Side-chain changes in a minibinder against glycine cleavage system H protein

The target was the glycine cleavage system H protein from Ceratobasidiaceae, the lipoyl-bearing carrier in glycine breakdown. The site lay mostly on its strands and adjoining loops, where hydrophobic side chains sat among acidic ones.

Target sequence: MFRSLYSSVRVASPLLRTHVSPRSALFARTIVTKRYTKEHEWISYDSETKLGTISITDYAQRQLGDVVFVELHPKGTKVEAGDSIGAVESVKAASDIYAPVTGTIKELNSTLEGKPSLLNSSPETDGWLCKIELSDPSQIEGLLKEDEYTKFCENETSS

Starting minibinder, 72 residues: SLPERLFRAFREVVDRYRLSGEAVIALARATYKAVRAEVEKEYPDPKANFKRAKPYRREIRRIVREYLEANQ

Predicted complex (target, then binder):
Amino acid sequence: MFRSLYSSVRVASPLLRTHVSPRSALFARTIVTKRYTKEHEWISYDSETKLGTISITDYAQRQLGDVVFVELHPKGTKVEAGDSIGAVESVKAASDIYAPVTGTIKELNSTLEGKPSLLNSSPETDGWLCKIELSDPSQIEGLLKEDEYTKFCENETSS
Amino acid sequence: SLPERLFRAFREVVDRYRLSGEAVIALARATYKAVRAEVEKEYPDPKANFKRAKPYRREIRRIVREYLEANQ
């Protein structure tokens, strides 16, 4: 009948918890949603922290080539979806970065100041640009899913 | 202005010295960082100083590109 209130606790003692599933409900409560824009940005939204991590896609870094400059608006800047929030530049090309969502810039990736090439080697992982605290999380649903973005890029290259 | 003088100094160094590609890029980054700092003093608003500094970033990139193409 009830695993009861008592088992509402998580394991308090390791010596009696061998039957606890490693995929417990606690792990499943963290939801990360990845979306894309037609401006070649990705956003990874964590609903628990309410932060969206943002950078350029692998497609975009391939088109840019070796990145030599990264500049973003500072922490605390309020932006609306579609606003310019910075630029990523190579020797041959530049890409303005646009906010995929409305919110406030909460964090910048300080590693990029000394190592902008991280955008080339790890564009969708370590090469994140900034984190935005979303003021309107529903905006995520209006962005492209991965397969939609892939089709968009295929159409762009065939033009 | 001080941003313009910093930019001109950059161009003079690039014109005068035989730099490696890595050195030109490093100098360009340092120059733009200095330009940005000076623009931020005059225009504290982040959106305004970003817009004000953009022409310098564009011109520095153009100079680096031309240098690398000419010198391999």

All structures and outcomes here were computed rather than measured, and real binding may differ.

At the start, binder helix 2 placed Ile25 against target Val68, Arg29 and Tyr32 against target Phe69, and Arg36 against target Glu71. On helix 3, Phe50 lay over target Glu71, His73 and Gly86, while Arg57 and Arg61 paired with target Glu89. Each variant carried mutations in the binder and was compared with the parent sequence, meaning the best design up to that point.

Tyr32 to Phe with Arg36 to Tyr was predicted to be deleterious. In the parent sequence, Tyr32 hydrogen-bonded to target Glu71 and Arg36 formed a salt bridge with it. The variant could not be placed reliably on the target, but removing both a hydroxyl and a positive charge plausibly left that carboxylate short of partners.

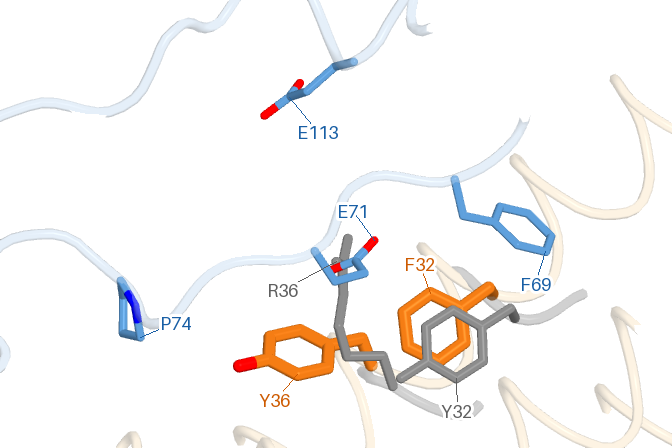
Tyr32 to Phe and Arg36 to Tyr near target Phe69 and Glu71, with old side chains gray, new ones orange and target residues blue. Dashes in these pictures mark polar contacts in a single prediction; the discussion ignores those that don't recur across predictions.

With Arg57 to Glu and Arg61 to Glu, computed binding went down sharply. Both arginines had formed salt bridges with target Glu89, and Arg57 another with target Glu71. No dependable arrangement emerged for the variant, though repulsion between the new glutamates and the target's own was a likely cause.

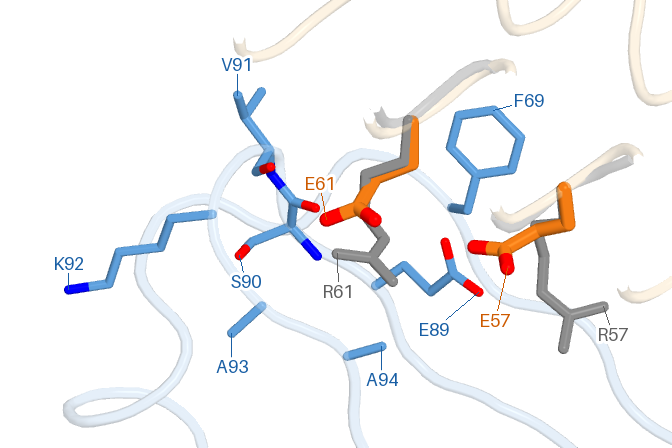
Arg57 to Glu and Arg61 to Glu, overlaid on the parent pose near target Phe69, Glu89 and Val91.

Gly21 to Arg with Arg36 to Lys was predicted to be strongly beneficial. Gly21 had made no lasting contact, whereas Arg21 reached target Asp66 in a salt bridge. Lys36 kept the bridge to target Glu71 but no longer lay against that residue. Elsewhere, bridges from Lys33 to target Glu113 and from Lys47 to target Asp83 disappeared. The new charge pair may have helped, but neither mutation was tested alone. This variant became the parent sequence.

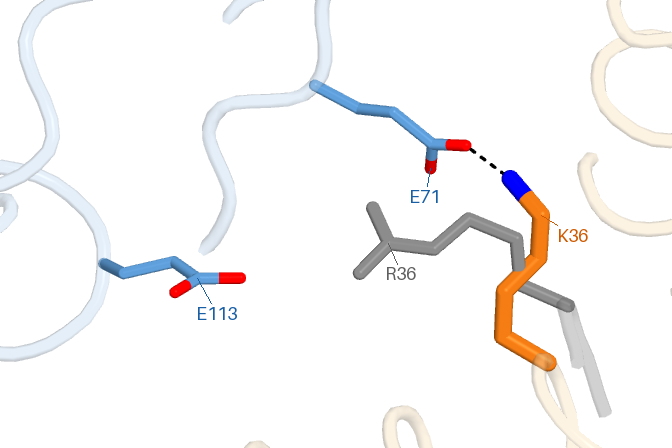
Arg36 to Lys beside target Glu71 and Glu113.

Arg57 to Ser together with Arg61 to Val sent computed binding far down. Ser57 hydrogen-bonded to target Glu71, and Val61 touched target Val68, Phe69 and Glu89. However, the salt bridges of both arginines were gone, as was that of Lys36. Neutral contacts apparently could not replace so much charge pairing around the two target glutamates.

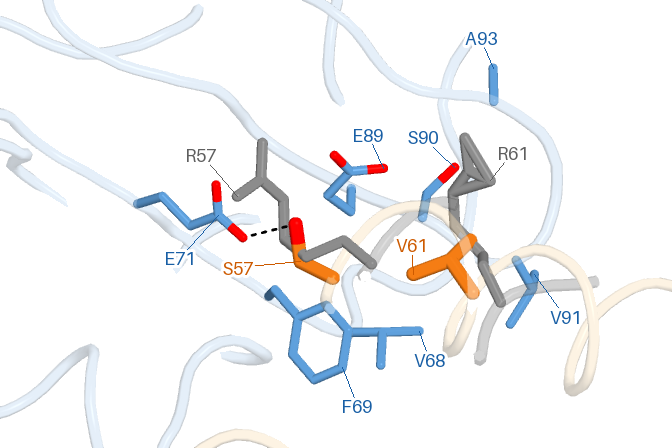
Arg57 to Ser and Arg61 to Val near target Val68, Phe69, Glu71 and Glu89.

The variant combining Arg61 to Val and Arg65 to Lys was predicted to be deleterious. Val61 rested on target Phe69 and Glu89, giving up the arginine's salt bridge and its reach to target Ser90 and Val91. Lys65 met target Val91 as Arg65 had. The cost could not be assigned to either mutation separately.

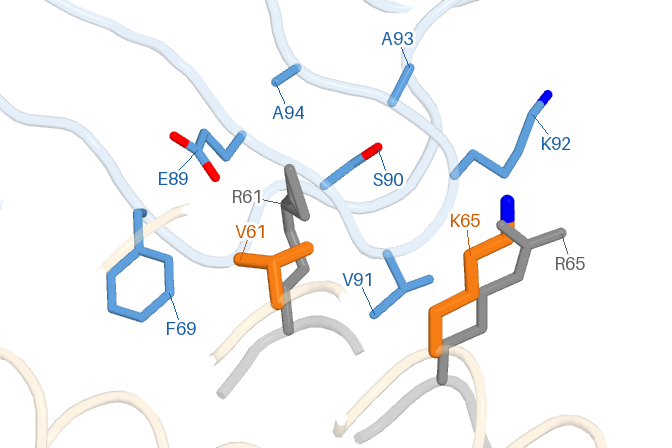
Arg61 to Val and Arg65 to Lys near target Phe69, Glu89 and Val91.

When Arg29 was mutated to Ile, computed binding went down steeply. The arginine had stretched across target Val68, Phe69 and Pro116, while isoleucine reached only Phe69. In this background, the shorter side chain probably left too much of the hydrophobic patch uncovered.

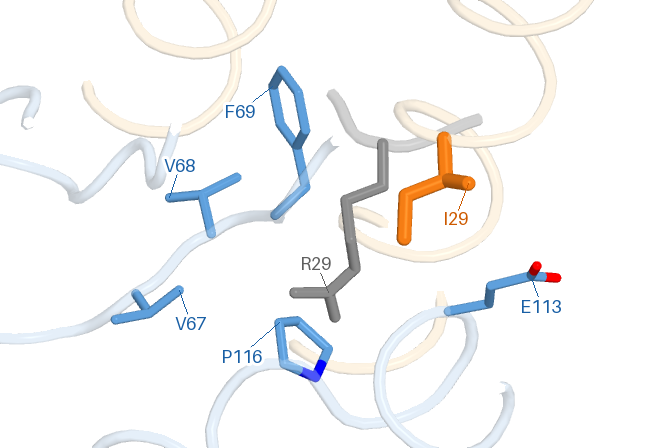
Arg29 to Ile beside target Val68, Phe69 and Pro116.

Tyr43 to Phe with Ile60 to Leu was predicted to be strongly deleterious. Binder position 43, in a loop, had no persistent target contact with either ring, and position 60 touched target Phe69 before and after. The contacts did not explain the loss.

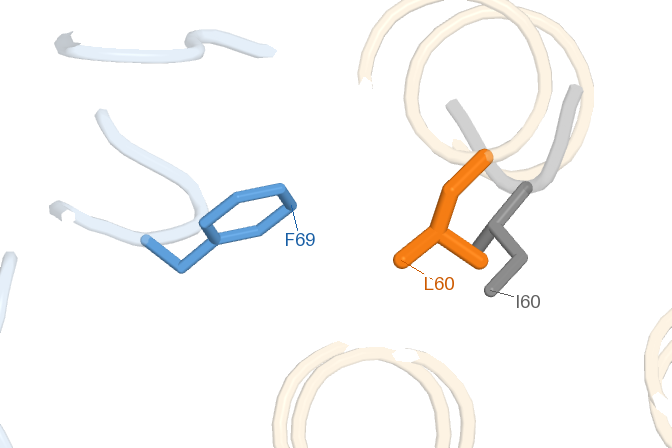
Ile60 to Leu beside target Phe69.

Computed binding went down with Arg29 to Lys and Arg61 to Glu. Lys29 stayed on target Phe69 and hydrogen-bonded to the backbone of target Val68, but lost target Pro116. Glu61 lay against target Glu89, putting like charges where a salt bridge had been. Either change could have hurt, despite new bridges from Lys47 and Arg57 to target Asp83 and Asp96, respectively.

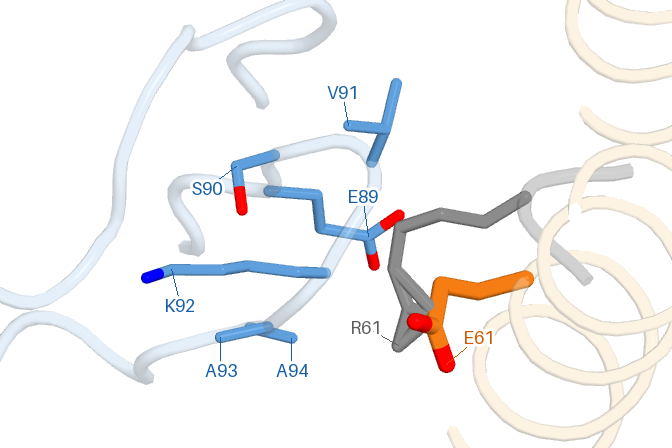
Arg61 to Glu near target Glu89, Ser90 and Val91.

On its own, Ile60 to Met was predicted to be deleterious. Both side chains touched target Phe69, although binder Arg29 lost its contact with target Val68 in the variant. A rigid, branched isoleucine may have supported this region better than a flexible methionine, but the contacts offered little evidence.

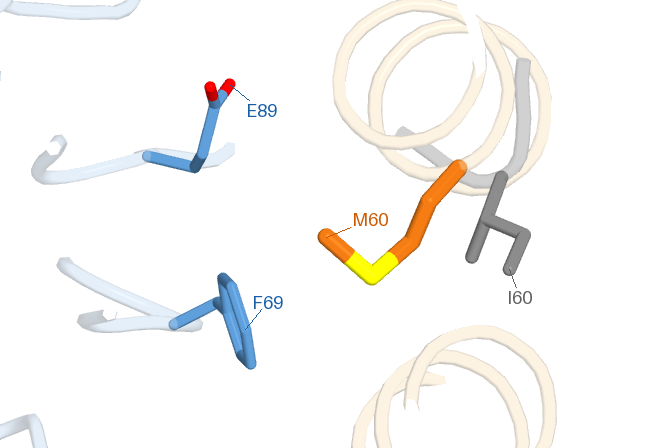
Ile60 to Met near target Phe69 and Glu89.

Phe50 to Ala with Ile60 to Leu brought a large drop in computed binding. The Phe50 ring had covered target Glu71, His73 and Gly86, whereas alanine only grazed His73. Leu60 made just a faint contact with target Phe69. Losing the ring probably left a gap, though the leucine, also present in an earlier unfavorable pair, may have shared the blame.

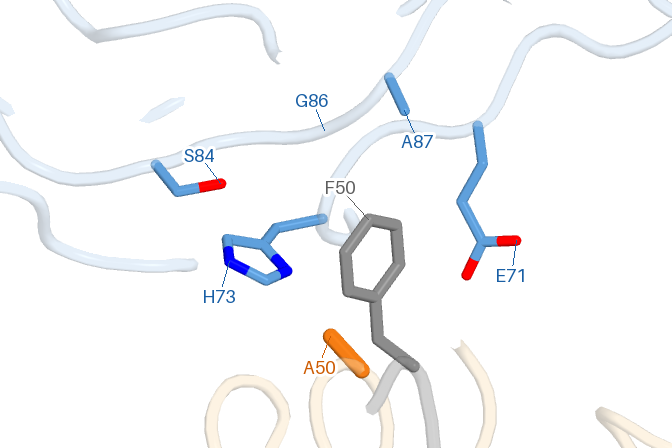
Phe50 to Ala near target Glu71, His73 and Gly86.

For Tyr32 to Trp with Phe50 to Ser, the predicted effect was strongly deleterious. Both original rings had lain against target Glu71, with Tyr32 also donating a hydrogen bond to it. The variant's placement was too uncertain to give contacts. Tryptophan may have fitted the tyrosine's space poorly, and serine offered little surface to replace a phenyl ring.

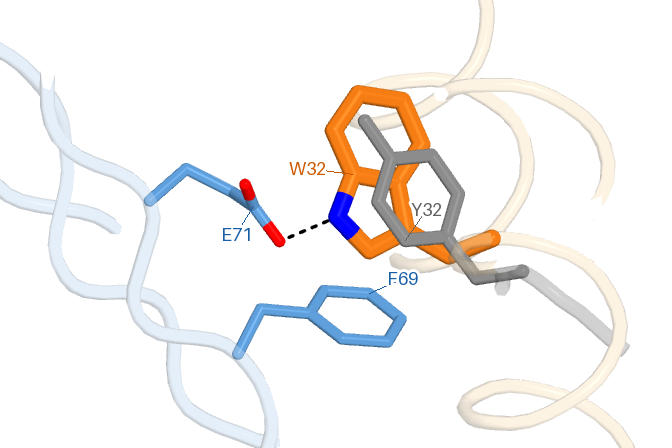
Tyr32 to Trp beside target Phe69 and Glu71.

After Tyr17 to Ala and Phe50 to Trp, computed binding went far down. Trp50 kept the phenylalanine's contacts and added target Ala87, while binder loop position 17 had no stable contact in either form. The interface thus gave no clear reason. Tyr17 might have supported the binder's own fold, or the larger ring might have caused strain.

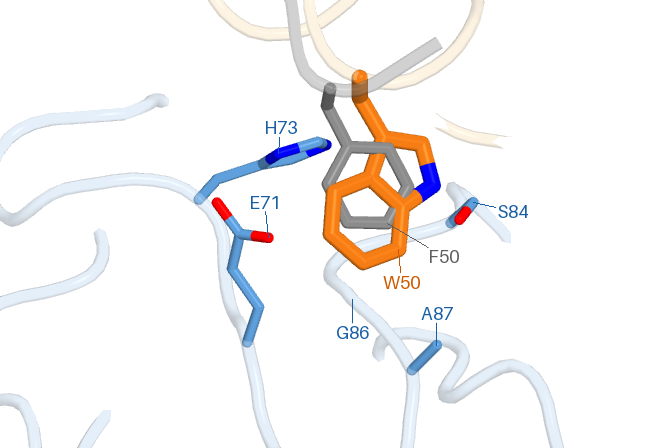
Phe50 to Trp near target Glu71, His73, Gly86 and Ala87.

Arg61 to Ala was predicted to be beneficial. Alanine sat against target Phe69 and Glu89, and binder Arg65 took over the salt bridge to Glu89. Arg29 gained a hydrogen bond to the backbone of target Val67, and Phe50 reached target Leu72, although some packing on target Val68 and the bridge from Lys54 to target Asp96 were lost. Position 61 apparently needed no charge when another arginine could supply it. Ala61 joined Arg21 and Lys36 in the parent sequence.

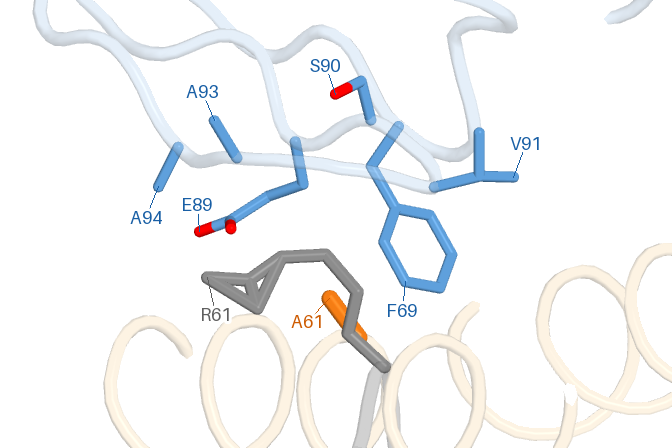
Arg61 to Ala near target Phe69, Glu89 and Val91.

Mutating Arg29 to Trp drove computed binding sharply down. The arginine had hydrogen-bonded to the backbone of target Val67 and Val68 and touched target Pro116. Tryptophan instead lay on target Phe69 and Glu113, bonding to the latter's backbone. Across the interface, Ala61 left target Phe69 and Arg65 lost its bridge to target Glu89, suggesting that the bulky ring disturbed the seating of helix 3.

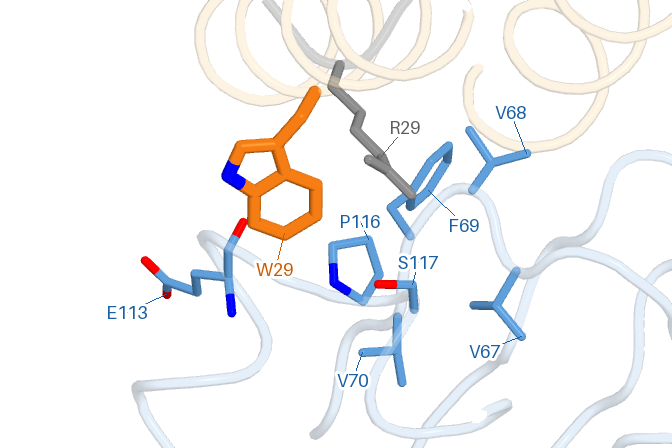
Arg29 to Trp near target Val67, Val68, Phe69 and Glu113.

Arg29 to Ile, now in the Ala61 background, was predicted to be strongly deleterious. Isoleucine touched target Phe69, but its side chain could not replace the hydrogen bonds to the target backbone. Binder Arg57 and Ile60 also came away from target Phe69. A restored contact between Ile25 and target Val68, among other gains, seemingly fell short of compensating.

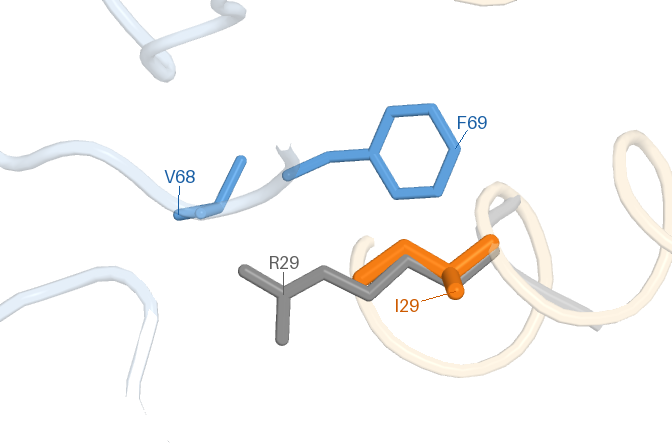
Arg29 to Ile near target Val68 and Phe69, with the parent binder overlaid on the variant's pose.

Computed binding went down greatly with Arg21 to Trp and Arg57 to Asp. The pair removed the charges that had bridged position 21 to target Asp66 and position 57 to target Glu71 and Glu89. The modelled complex was unreliable, but an aspartate facing those glutamates would be expected to repel them.

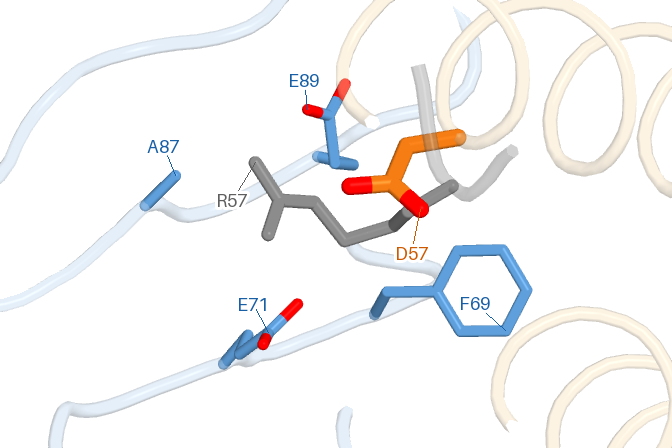
Arg57 to Asp near target Phe69, Glu71 and Glu89.

Arg29 to Ile combined with Ala61 to Phe was predicted to be beneficial. Ile29 again traded the backbone hydrogen bonds for contact with target Phe69. Phe61 kept the alanine's contacts with target Phe69 and Glu89 and extended to target Val68. Because Ile29 alone had fared so poorly in the same parent sequence, Phe61 accounted for the reversal, perhaps by completing a hydrophobic cluster with binder Ile25 and Ile29. Whether it would have helped beside Arg29 was not tested. Both mutations passed into the parent sequence.

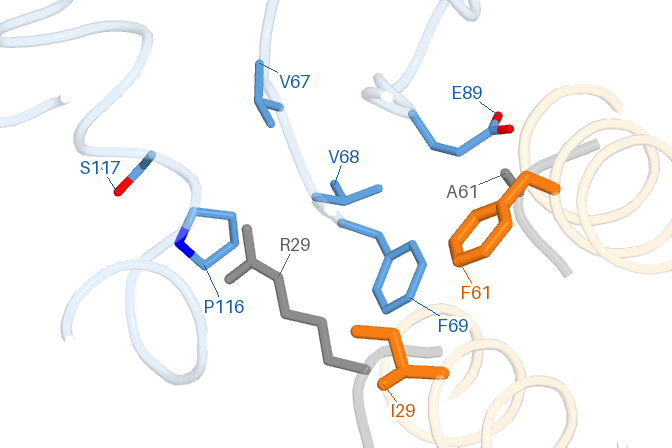
Arg29 to Ile and Ala61 to Phe near target Val68, Phe69 and Glu89.

Phe50 to Tyr was predicted to be roughly neutral. The ring stayed on target Glu71, His73 and Gly86, and gained a hydrogen bond to the Gly86 backbone. Losses elsewhere, including the bridge from Arg57 to target Asp96, may have offset that bond. The parent sequence kept Phe50.

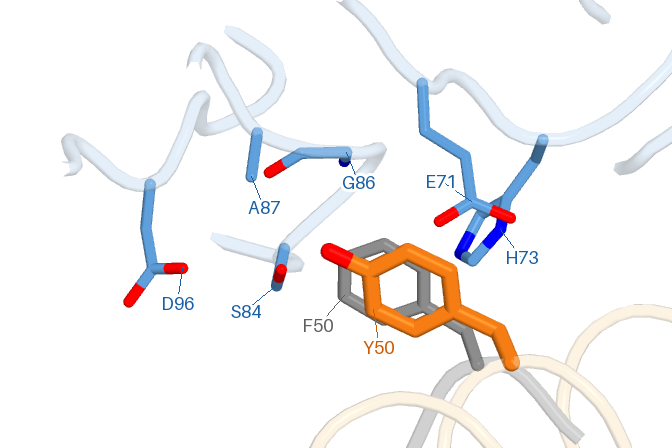
Phe50 to Tyr near target Glu71, His73, Gly86 and Asp96.

Phe50 to Leu left computed binding about unchanged. Leucine covered the same target residues as phenylalanine and also touched target Ile85, suggesting that hydrophobic bulk mattered more here than aromatic character. The mutation was not carried forward.

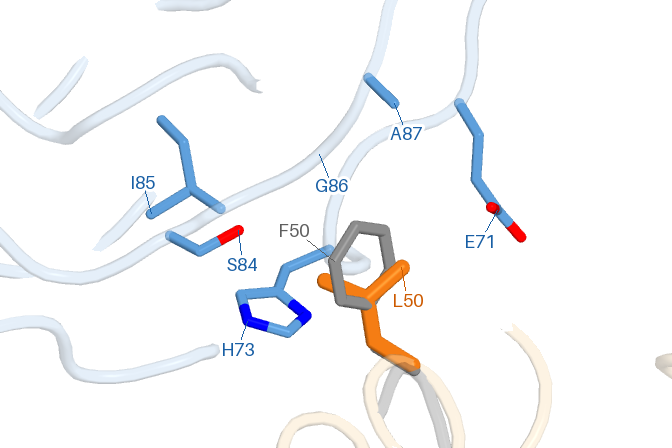
Phe50 to Leu near target Glu71, His73, Ile85 and Gly86.

The best design overall carried Gly21 to Arg, Arg29 to Ile, Arg36 to Lys and Arg61 to Phe, and its predicted binding was far better than that of the start.

Final sequence: SLPERLFRAFREVVDRYRLSREAVIALAIATYKAVKAEVEKEYPDPKANFKRAKPYRREIFRIVREYLEANQ

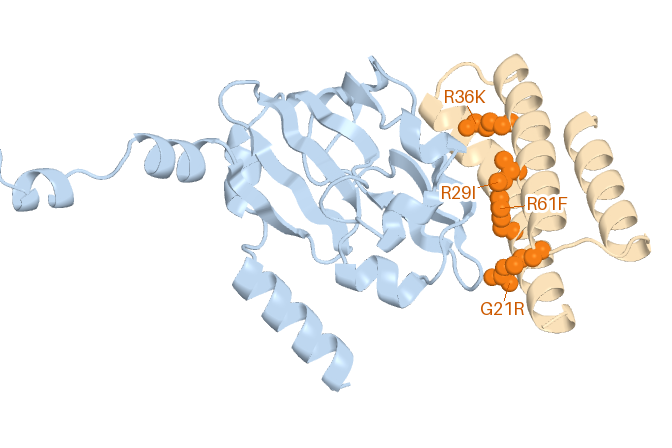
The whole final complex, with the target pale blue, the binder pale orange and the side chains that differ from the start as orange spheres.

The predictions favored a binder that covered target Val68 and Phe69 with hydrophobic side chains, here Ile25, Ile29, Tyr32 and Phe61. Positions 29 and 61 had to be judged together: isoleucine at 29 was favored only alongside phenylalanine at 61, and otherwise arginine fared best there. Over target His73 and Gly86, binder position 50 accepted Phe, Tyr or Leu about equally.

Around that center, the predictions favored positive charges and hydrogen-bond donors facing the target's acids. Arg57 paired with target Glu71, Glu89 and Asp96, Tyr32 and Lys36 with target Glu71, and Arg65 with target Glu89. Arg21 arrived with a large predicted gain, although its bridge to target Asp66 was not among the final contacts.

The predictions disfavored tryptophan at binder position 29 and methionine at 60. They also went against every variant that replaced Arg57 or Tyr32, put an acid at 61, put leucine at 60, or gave position 50 a very small side chain or tryptophan, though each of those changes was seen only alongside a second mutation.